User: A tryptophan sits among the helices at this site on a bacterial four helix bundle protein, and the design facing it is an 82-residue minibinder.

Target: MVKVGSYEKIKAWQKAHLLALEVYLATRTFPKEEVFGLTSQLRRAAISIPTNIVEGYARQNQKVFGTFLDTAYASLVEVKYLLQFSFEIGYLGKSDFTRLESLADEVGKVLWVYMKEVKSDSRKQKAESP

Starting binder: MSEEVKRKFREVVKAVRSGASKKELERLLNELIDATKEAIKNSKGAEKKRYGKFLALVILLAMTVEMGESEEAKMVYIDAAE

Folding the sequences together gives this model.
Amino acid sequence: MVKVGSYEKIKAWQKAHLLALEVYLATRTFPKEEVFGLTSQLRRAAISIPTNIVEGYARQNQKVFGTFLDTAYASLVEVKYLLQFSFEIGYLGKSDFTRLESLADEVGKVLWVYMKEVKSDSRKQKAESP
Amino acid sequence: MSEEVKRKFREVVKAVRSGASKKELERLLNELIDATKEAIKNSKGAEKKRYGKFLALVILLAMTVEMGESEEAKMVYIDAAE
């Protein structure tokens, strides 16, 4: 059975997972010519966020975890750009764009808090044994 | 990717698509997680990184099962892992 650690870790992956799911659903209506283009790029970036959170957590090393969180945050920046682009070219309606942008912002807030905590813990304490 | 990990992943995918119970999915996913962890121990370099990402995707899939999410939610991580 898989256990997710603290409440903040559960909240972070849940928010990132929700964003990835909503991106997957919203991109279903993108034009077929985008299947290997914008659709693929946006879905890949969105899924990368929860994937890096979980992979980093599983490493049980705060420095390594910080590196994975940096990657997750970079993927979030890419998601925000591609959402804006998708809205401007007319692939996303206003309602979908507003909802997805809000979710992305929430993920960003949670990730930023997490990244600060990981860096603070690294300075205060040595890595704990598994 | 090892043949054992591939086989167990196919079992999980089939079970999700057939609407298997939460208990059955959790059993299959625990077996897949264990097999993936063993493959990681026996791997290095790029292969180890690929297994690490695969393990993360399997764990995410297991979380969707634990939370009782839809088949569509589970398919997000299955598609990414394939």

How do they meet?

Expert: Binder helix 3 lies against that tryptophan, target W13, and target P50, T51 and V54. Helix 4 runs along target H17, L21, Y24, R28 and I47. All structures and outcomes here are a model's predictions, plausible but unchecked by experiment. Each trial mutates the template, meaning the best binder so far.

User: What does E72D do? Binder E72, on helix 4, forms a salt bridge with target R28.

Expert: It comes out ahead in the prediction and becomes the template. D72 keeps the bridge and adds contact with target L25. The shorter acid may hold its charge in place with less flexibility.

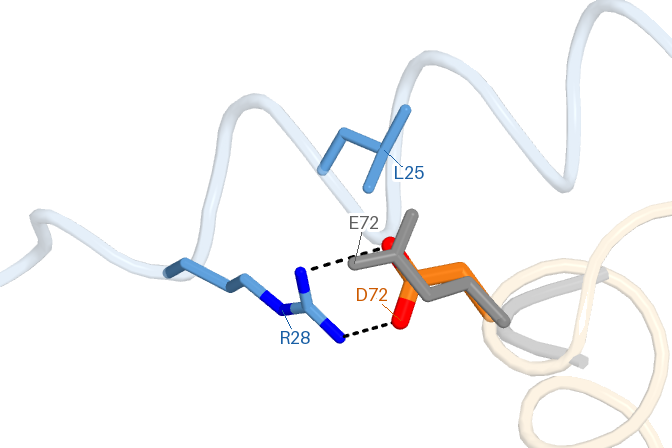
E72D beside target L25 and R28, with the old side chain gray, the new orange and target residues blue. The close-ups each come from a single predicted structure, whose polar contacts are dashed; only those that persist from model to model count as bonds in the text.

User: And V76A? This helix 4 valine rests on target L21, Y24 and I47.

Expert: Predicted affinity decreases sharply, and the model cannot place the binder reliably. Alanine probably leaves this hydrophobic patch underfilled.

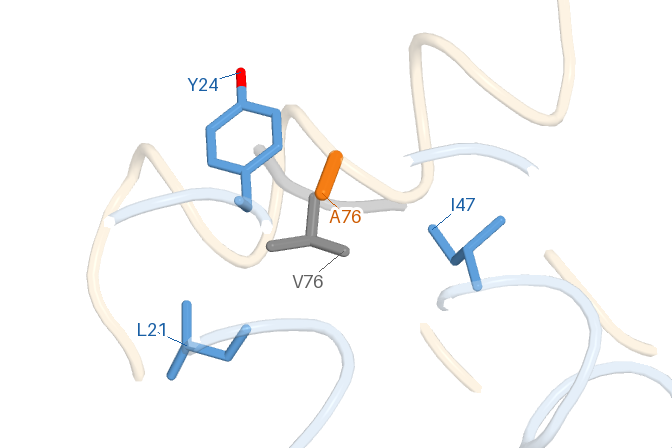
V76A with target L21, Y24 and I47.

User: What about E69T, D72E and V76Q? Binder loop residue E69 hydrogen-bonds to target H17, D72 pairs with target R28, and V76 covers the hydrophobic patch.

Expert: This is a far poorer predicted binder, with no dependable pose. Glutamate at 72 is compatible with the starting interface, so suspicion falls on shortening residue 69 or putting a polar amide among nonpolar groups.

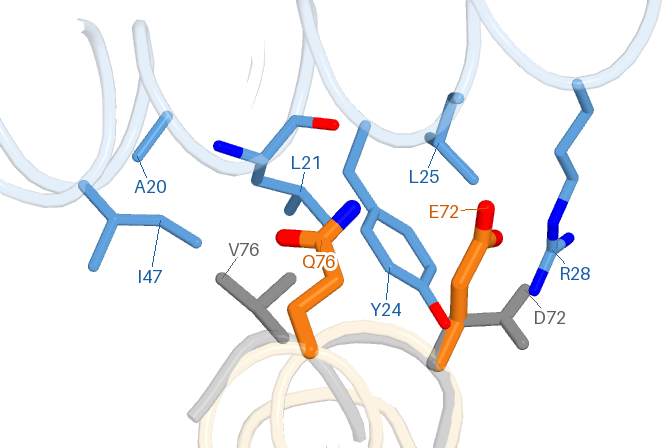
V76Q and D72E overlaid on the earlier pose, near target L21, Y24, R28 and I47.

User: How do L57Y and D79E fare? Binder L57, on helix 3, grazes target I47 and T51; D79, on helix 4, hydrogen-bonds to target Y24.

Expert: They fall far behind in the prediction. Yet Y57 lies against target T51, E79 keeps the hydrogen bond, and binder A56 gains target V54. These contacts don't explain the drop.

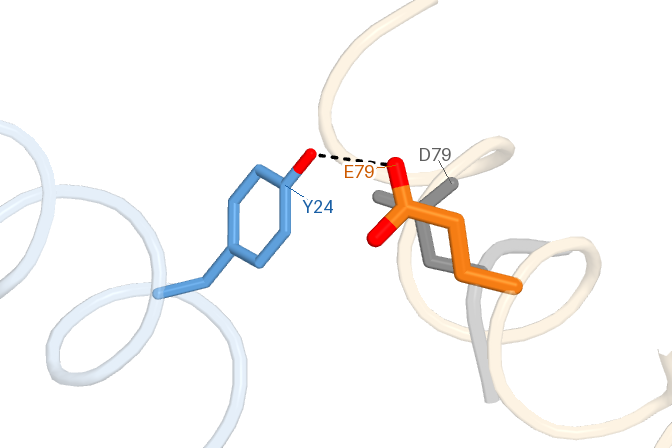
D79E beside target Y24.

User: What happens with D72S and A73Q? Binder D72 meets target L25 and R28, and neighboring A73 touches target L21.

Expert: By the model, the variant is much less likely to bind, and its position is uncertain. Serine cannot form the salt bridge and glutamine may crowd the leucine; either could be responsible.

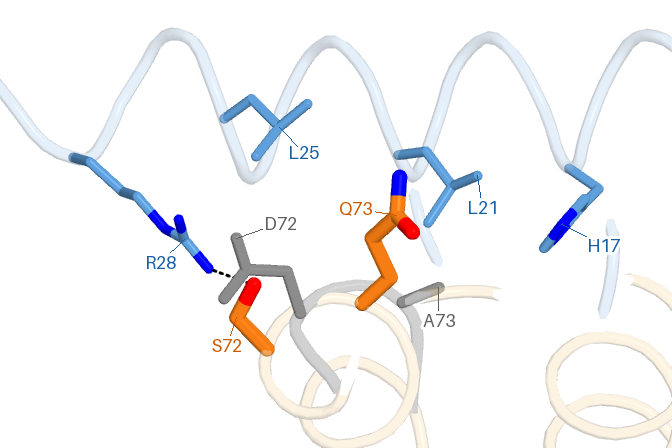
D72S and A73Q with target H17, L21, L25 and R28.

User: Take E69L, V76A and A80K. Binder E69 bonds to target H17, while V76 and A80, both on helix 4, touch target I47.

Expert: Predicted affinity drops steeply, and no convincing pose emerges. V76A does that alone, so little can be learned about the other mutations.

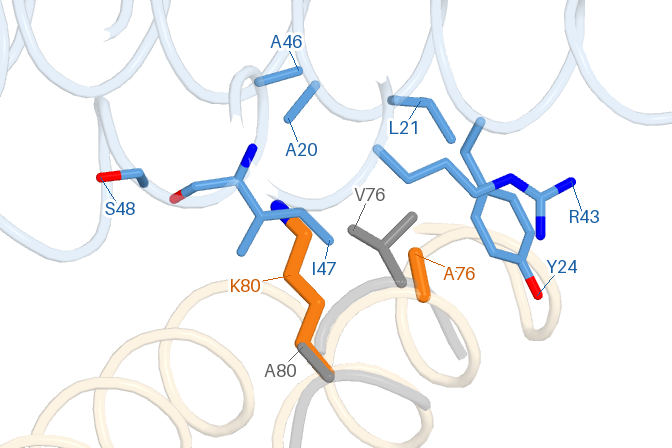
V76A and A80K overlaid on the earlier pose, near target L21, Y24, R43 and I47.

User: What of M63V alone? This helix 3 methionine lies on target W13.

Expert: It makes a much poorer predicted binder. Valine still touches W13, and binder A56 gains target T51 and V54, but binder M67 loses W13 and D72 loses target L25. A short, beta-branched side chain may seat the helix less well against the ring.

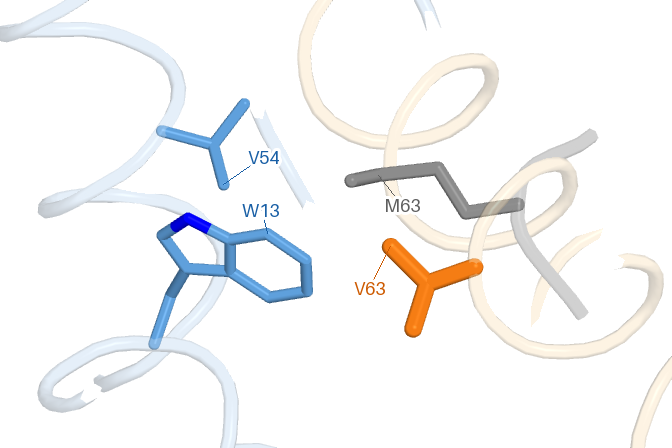
M63V with target W13 and V54.

User: And A73E, Y77E and D79N along helix 4? A73 touches target L21, Y77 hydrogen-bonds to target H17 and touches I47, and D79 bonds to target Y24.

Expert: The variant lands far behind in the prediction, without a trustworthy pose. Burying new charges near L21 and I47 is plausibly costly, as is losing the aromatic ring, but the effects cannot be separated.

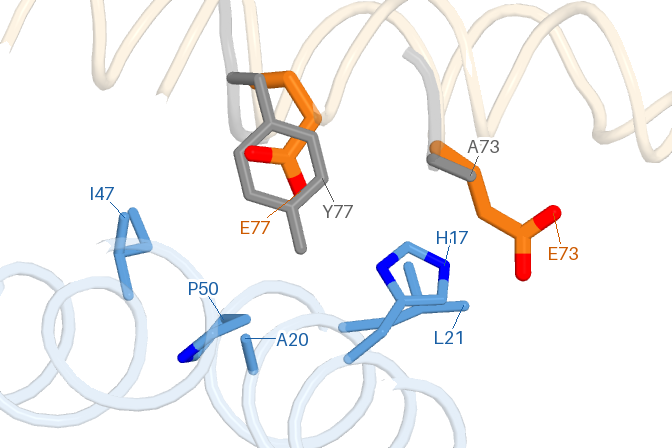
Y77E and A73E overlaid on the earlier pose, near target H17, L21 and I47.

User: How about I59W, E69K and Y77Q? Binder I59, on helix 3, contacts target V54; E69 and Y77 both hydrogen-bond to target H17.

Expert: The model finds binding far less likely and settles on no clear arrangement. Both partners of the histidine change at once, and tryptophan may be too bulky at 59.

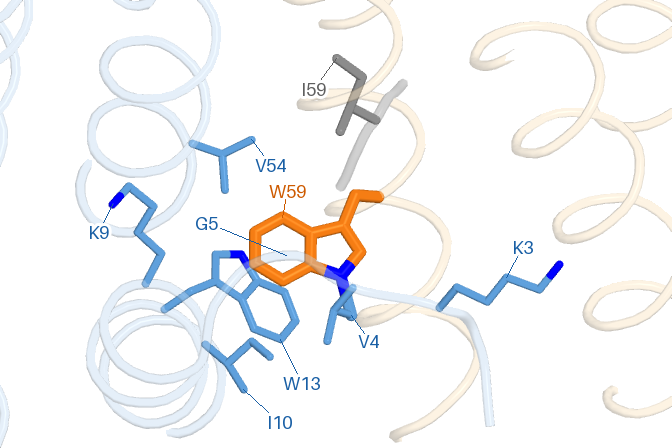
I59W among target V4, I10, W13 and V54.

User: What do L60M and A80F do? Binder L60, on helix 3, nestles among target W13, P50, T51 and V54, and A80 touches target I47.

Expert: Predicted affinity decreases greatly, leaving the pose unresolved. Both replacements are hydrophobic, so shape is the likelier problem: methionine may fit the leucine's niche poorly, or phenylalanine may lack room.

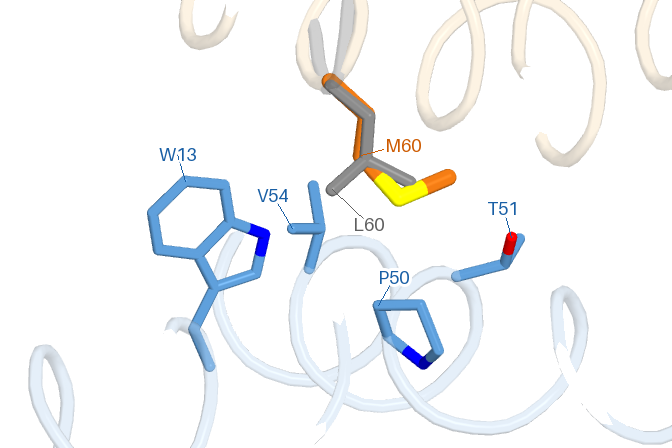
L60M overlaid on the earlier pose, with target W13, P50, T51 and V54.

User: And G52R with K53Y on helix 3? Both old residues brush target E55, and K53 also brushes target T51.

Expert: The pair comes out ahead in the prediction and is carried forward. R52 lies against target R59 despite their like charges, while Y53 makes only glancing contact. Replacing glycine may steady the helix, though neither mutation is tested alone.

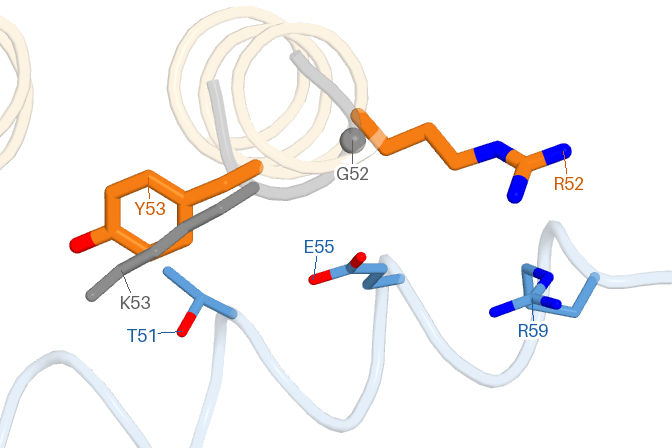
G52R and K53Y with target T51, E55 and R59.

User: What about M63L, M67R and V76L? On helix 3, M63 touches target V2 and W13, and M67 touches W13. V76 covers target L21, Y24 and I47.

Expert: Predicted affinity increases, and all three enter the template. L63 meets target V4, Y7 and W13, R67 stays on W13, and L76 additionally reaches target A20, although binder Y77 loses target I47. Fuller hydrophobic packing is a plausible cause, with credit belonging to the set.

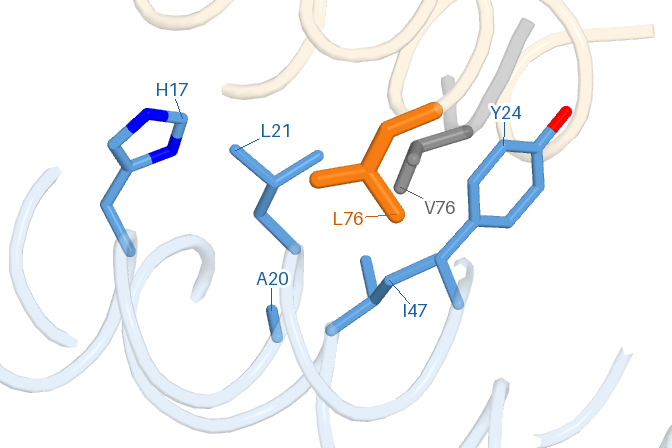
V76L with target H17, A20, L21, Y24 and I47.

User: How do R67Q and M75E turn out? Binder R67 rests on target W13, and M75, on helix 4, skims target Y24.

Expert: They give a far poorer predicted binder. Q67 only grazes target E8 and W13, E75 remains peripheral, and binder E69 loses its packing against target H17. Glutamine may cover the ring less well than methionine or arginine, though the added acid could also contribute.

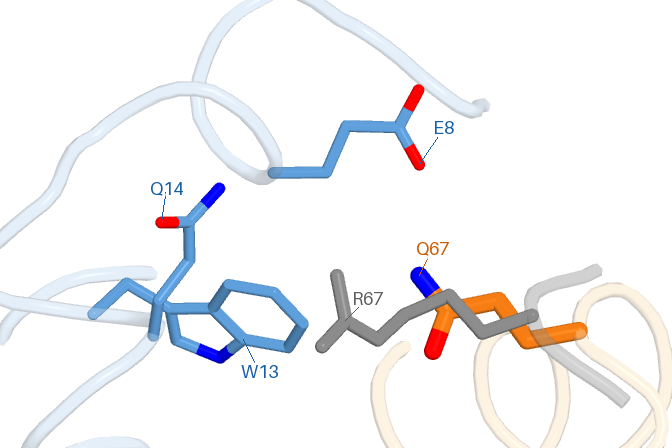
R67Q with target E8, W13 and Q14.

User: What of T64V with D79E? Binder T64, on helix 3, is just within reach of target H17, and D79 hydrogen-bonds to target Y24.

Expert: This design is more likely to bind, by the model, and becomes the template. V64 settles against H17, and E79 both bonds to and lies against Y24. Binder A56 gains target T51, and L63 gains target E8. Swapping a hydroxyl for a methyl may suit the histidine's ring. The result also casts suspicion on L57Y in the earlier D79E trial, although that template differs.

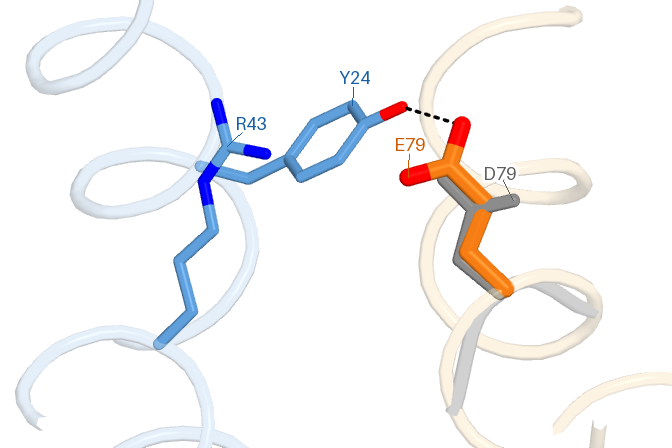
D79E with target Y24 and R43.

User: And K37L, A56Y and L63V? Binder K37, on helix 2, has no lasting target contact. A56, on helix 3, sits against target T51, V54 and E55, and L63 against target V4, Y7, E8 and W13.

Expert: Predicted affinity falls a long way, and the binder has no reliable placement. Valine at 63 again accompanies a large loss, and tyrosine may not fit the close space at 56.

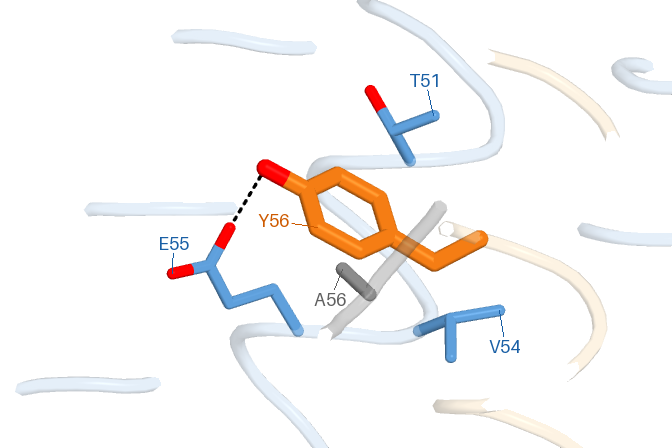
A56Y with target T51, V54 and E55.

User: What happens with L57S and A80W? Binder L57 contacts target T51, and A80 contacts target I47.

Expert: The pair comes out behind in the prediction. W80 keeps I47 and reaches target R44, so a large ring can be accommodated. However, S57 scarcely meets T51, and binder A56 loses it too. Reduced packing there may outweigh the new contact.

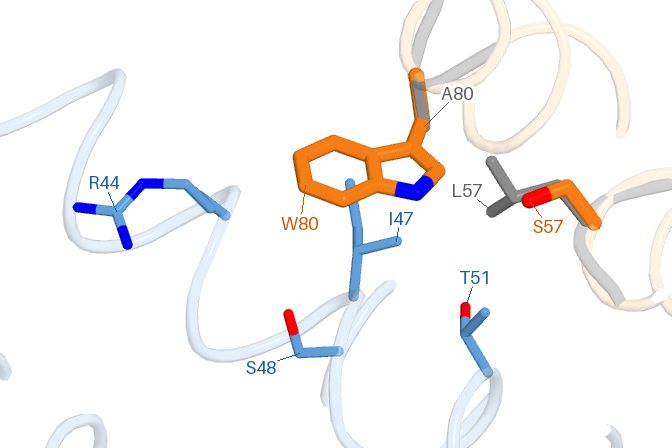
A80W and L57S with target R44, I47, S48 and T51.

User: How about L63Q, D72R and L76I? Binder L63 lies by target W13, D72 pairs with target R28, and L76 spans target A20, L21, Y24 and I47.

Expert: The model rates binding much less likely, and the pose shifts. Q63 now hydrogen-bonds to target H17, R72 hardly reaches R28, and I76 retains only Y24. Binder I59 gains W13, while R52 and L57 lose their packing. Charge repulsion and disrupted hydrophobic contacts could both drive the movement.

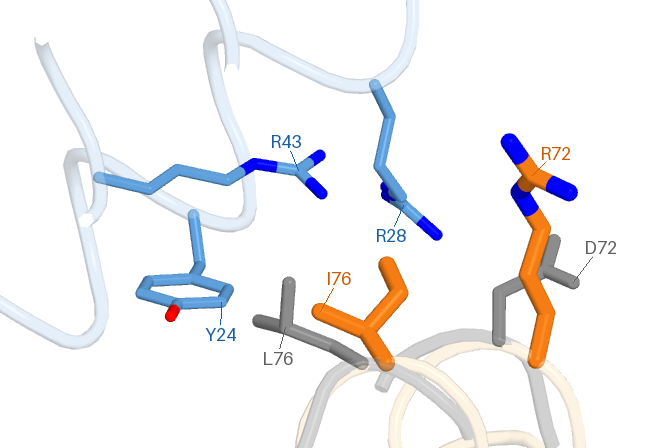
L76I and D72R, with the old binder overlaid on the new pose, near target Y24, R28 and R43.

User: And K37E with R52E? Binder K37 makes no steady target contact, while R52 lies against target R59.

Expert: Predicted affinity decreases. E37 still has no steady contact. E52 gains a salt bridge with R59 but sits near the negative target E55, which may cancel the benefit. An effect of K37E cannot be excluded.

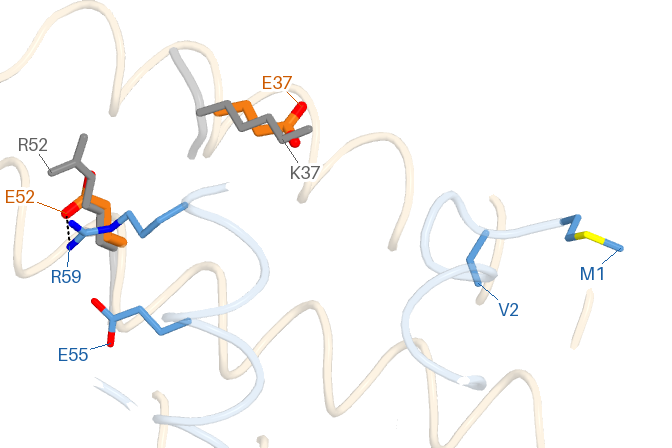
R52E and K37E with target M1, V2, E55 and R59.

User: What do A62I and D72Q do? Binder A62, on helix 3, touches target V4, and D72 meets target L25 and R28.

Expert: The result is a far poorer predicted binder. I62 only brushes V4, and Q72 keeps L25 but loses the salt bridge, while binder Y77 regains target I47. The missing charge is a likely cause, though A62I is not tested separately.

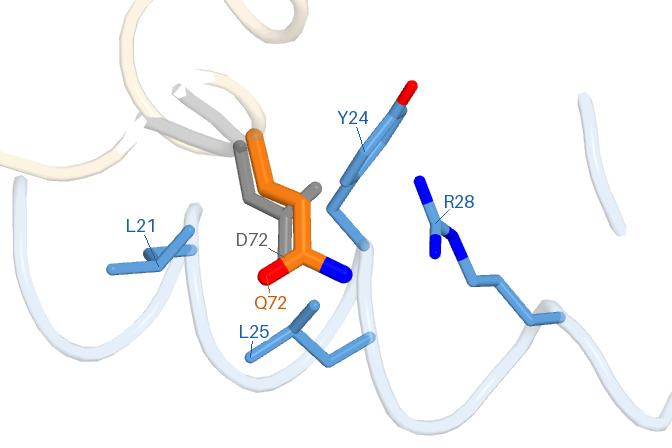
D72Q with target L21, Y24, L25 and R28.

User: Which design is best overall, and what does this target want?

Expert: The template after T64V and D79E, which is far ahead of the start in the prediction and has a confidently modelled interface. It carries G52R, K53Y, M63L, T64V, M67R, E72D, V76L and D79E.

Final binder: MSEEVKRKFREVVKAVRSGASKKELERLLNELIDATKEAIKNSKGAEKKRYRYFLALVILLALVVERGESEDAKMLYIEAAE

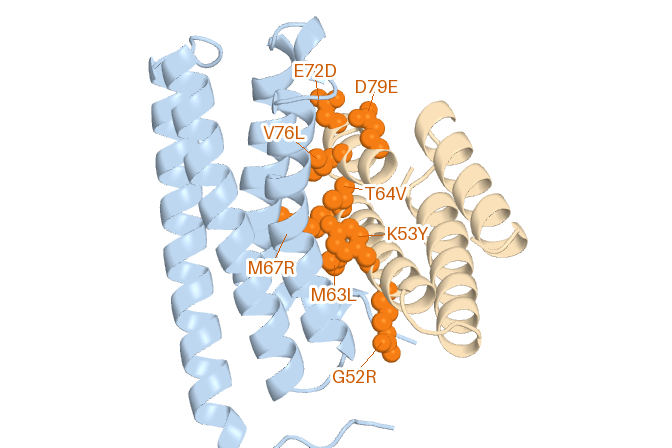
The final complex, with the target pale blue, the binder pale orange and side chains that differ from the start as orange spheres.

The predictions favor two hydrophobic patches edged by polar contacts. On binder helix 3, they favor leucines at 60 and 63 around target W13, and a long side chain at 67, where the final arginine also forms a salt bridge with target E8. Small A56 and nonpolar L57 suit target T51. On helix 4, they favor leucine at 76 against target A20, L21, Y24 and I47, flanked by A73 and A80.

Around those patches, they favor an acid at 72, preferably aspartate, for target R28; binder V64, E69 and Y77 around target H17; and an acid at 79 for target Y24.

The clearest things to avoid are alanine at 76 and valine at 63, each a large predicted loss alone. Removing the acid at 72, replacing the hydrogen-bond partners of target H17, or enlarging binder 56 or 73 also looks unfavorable, though that evidence comes only from combined mutations.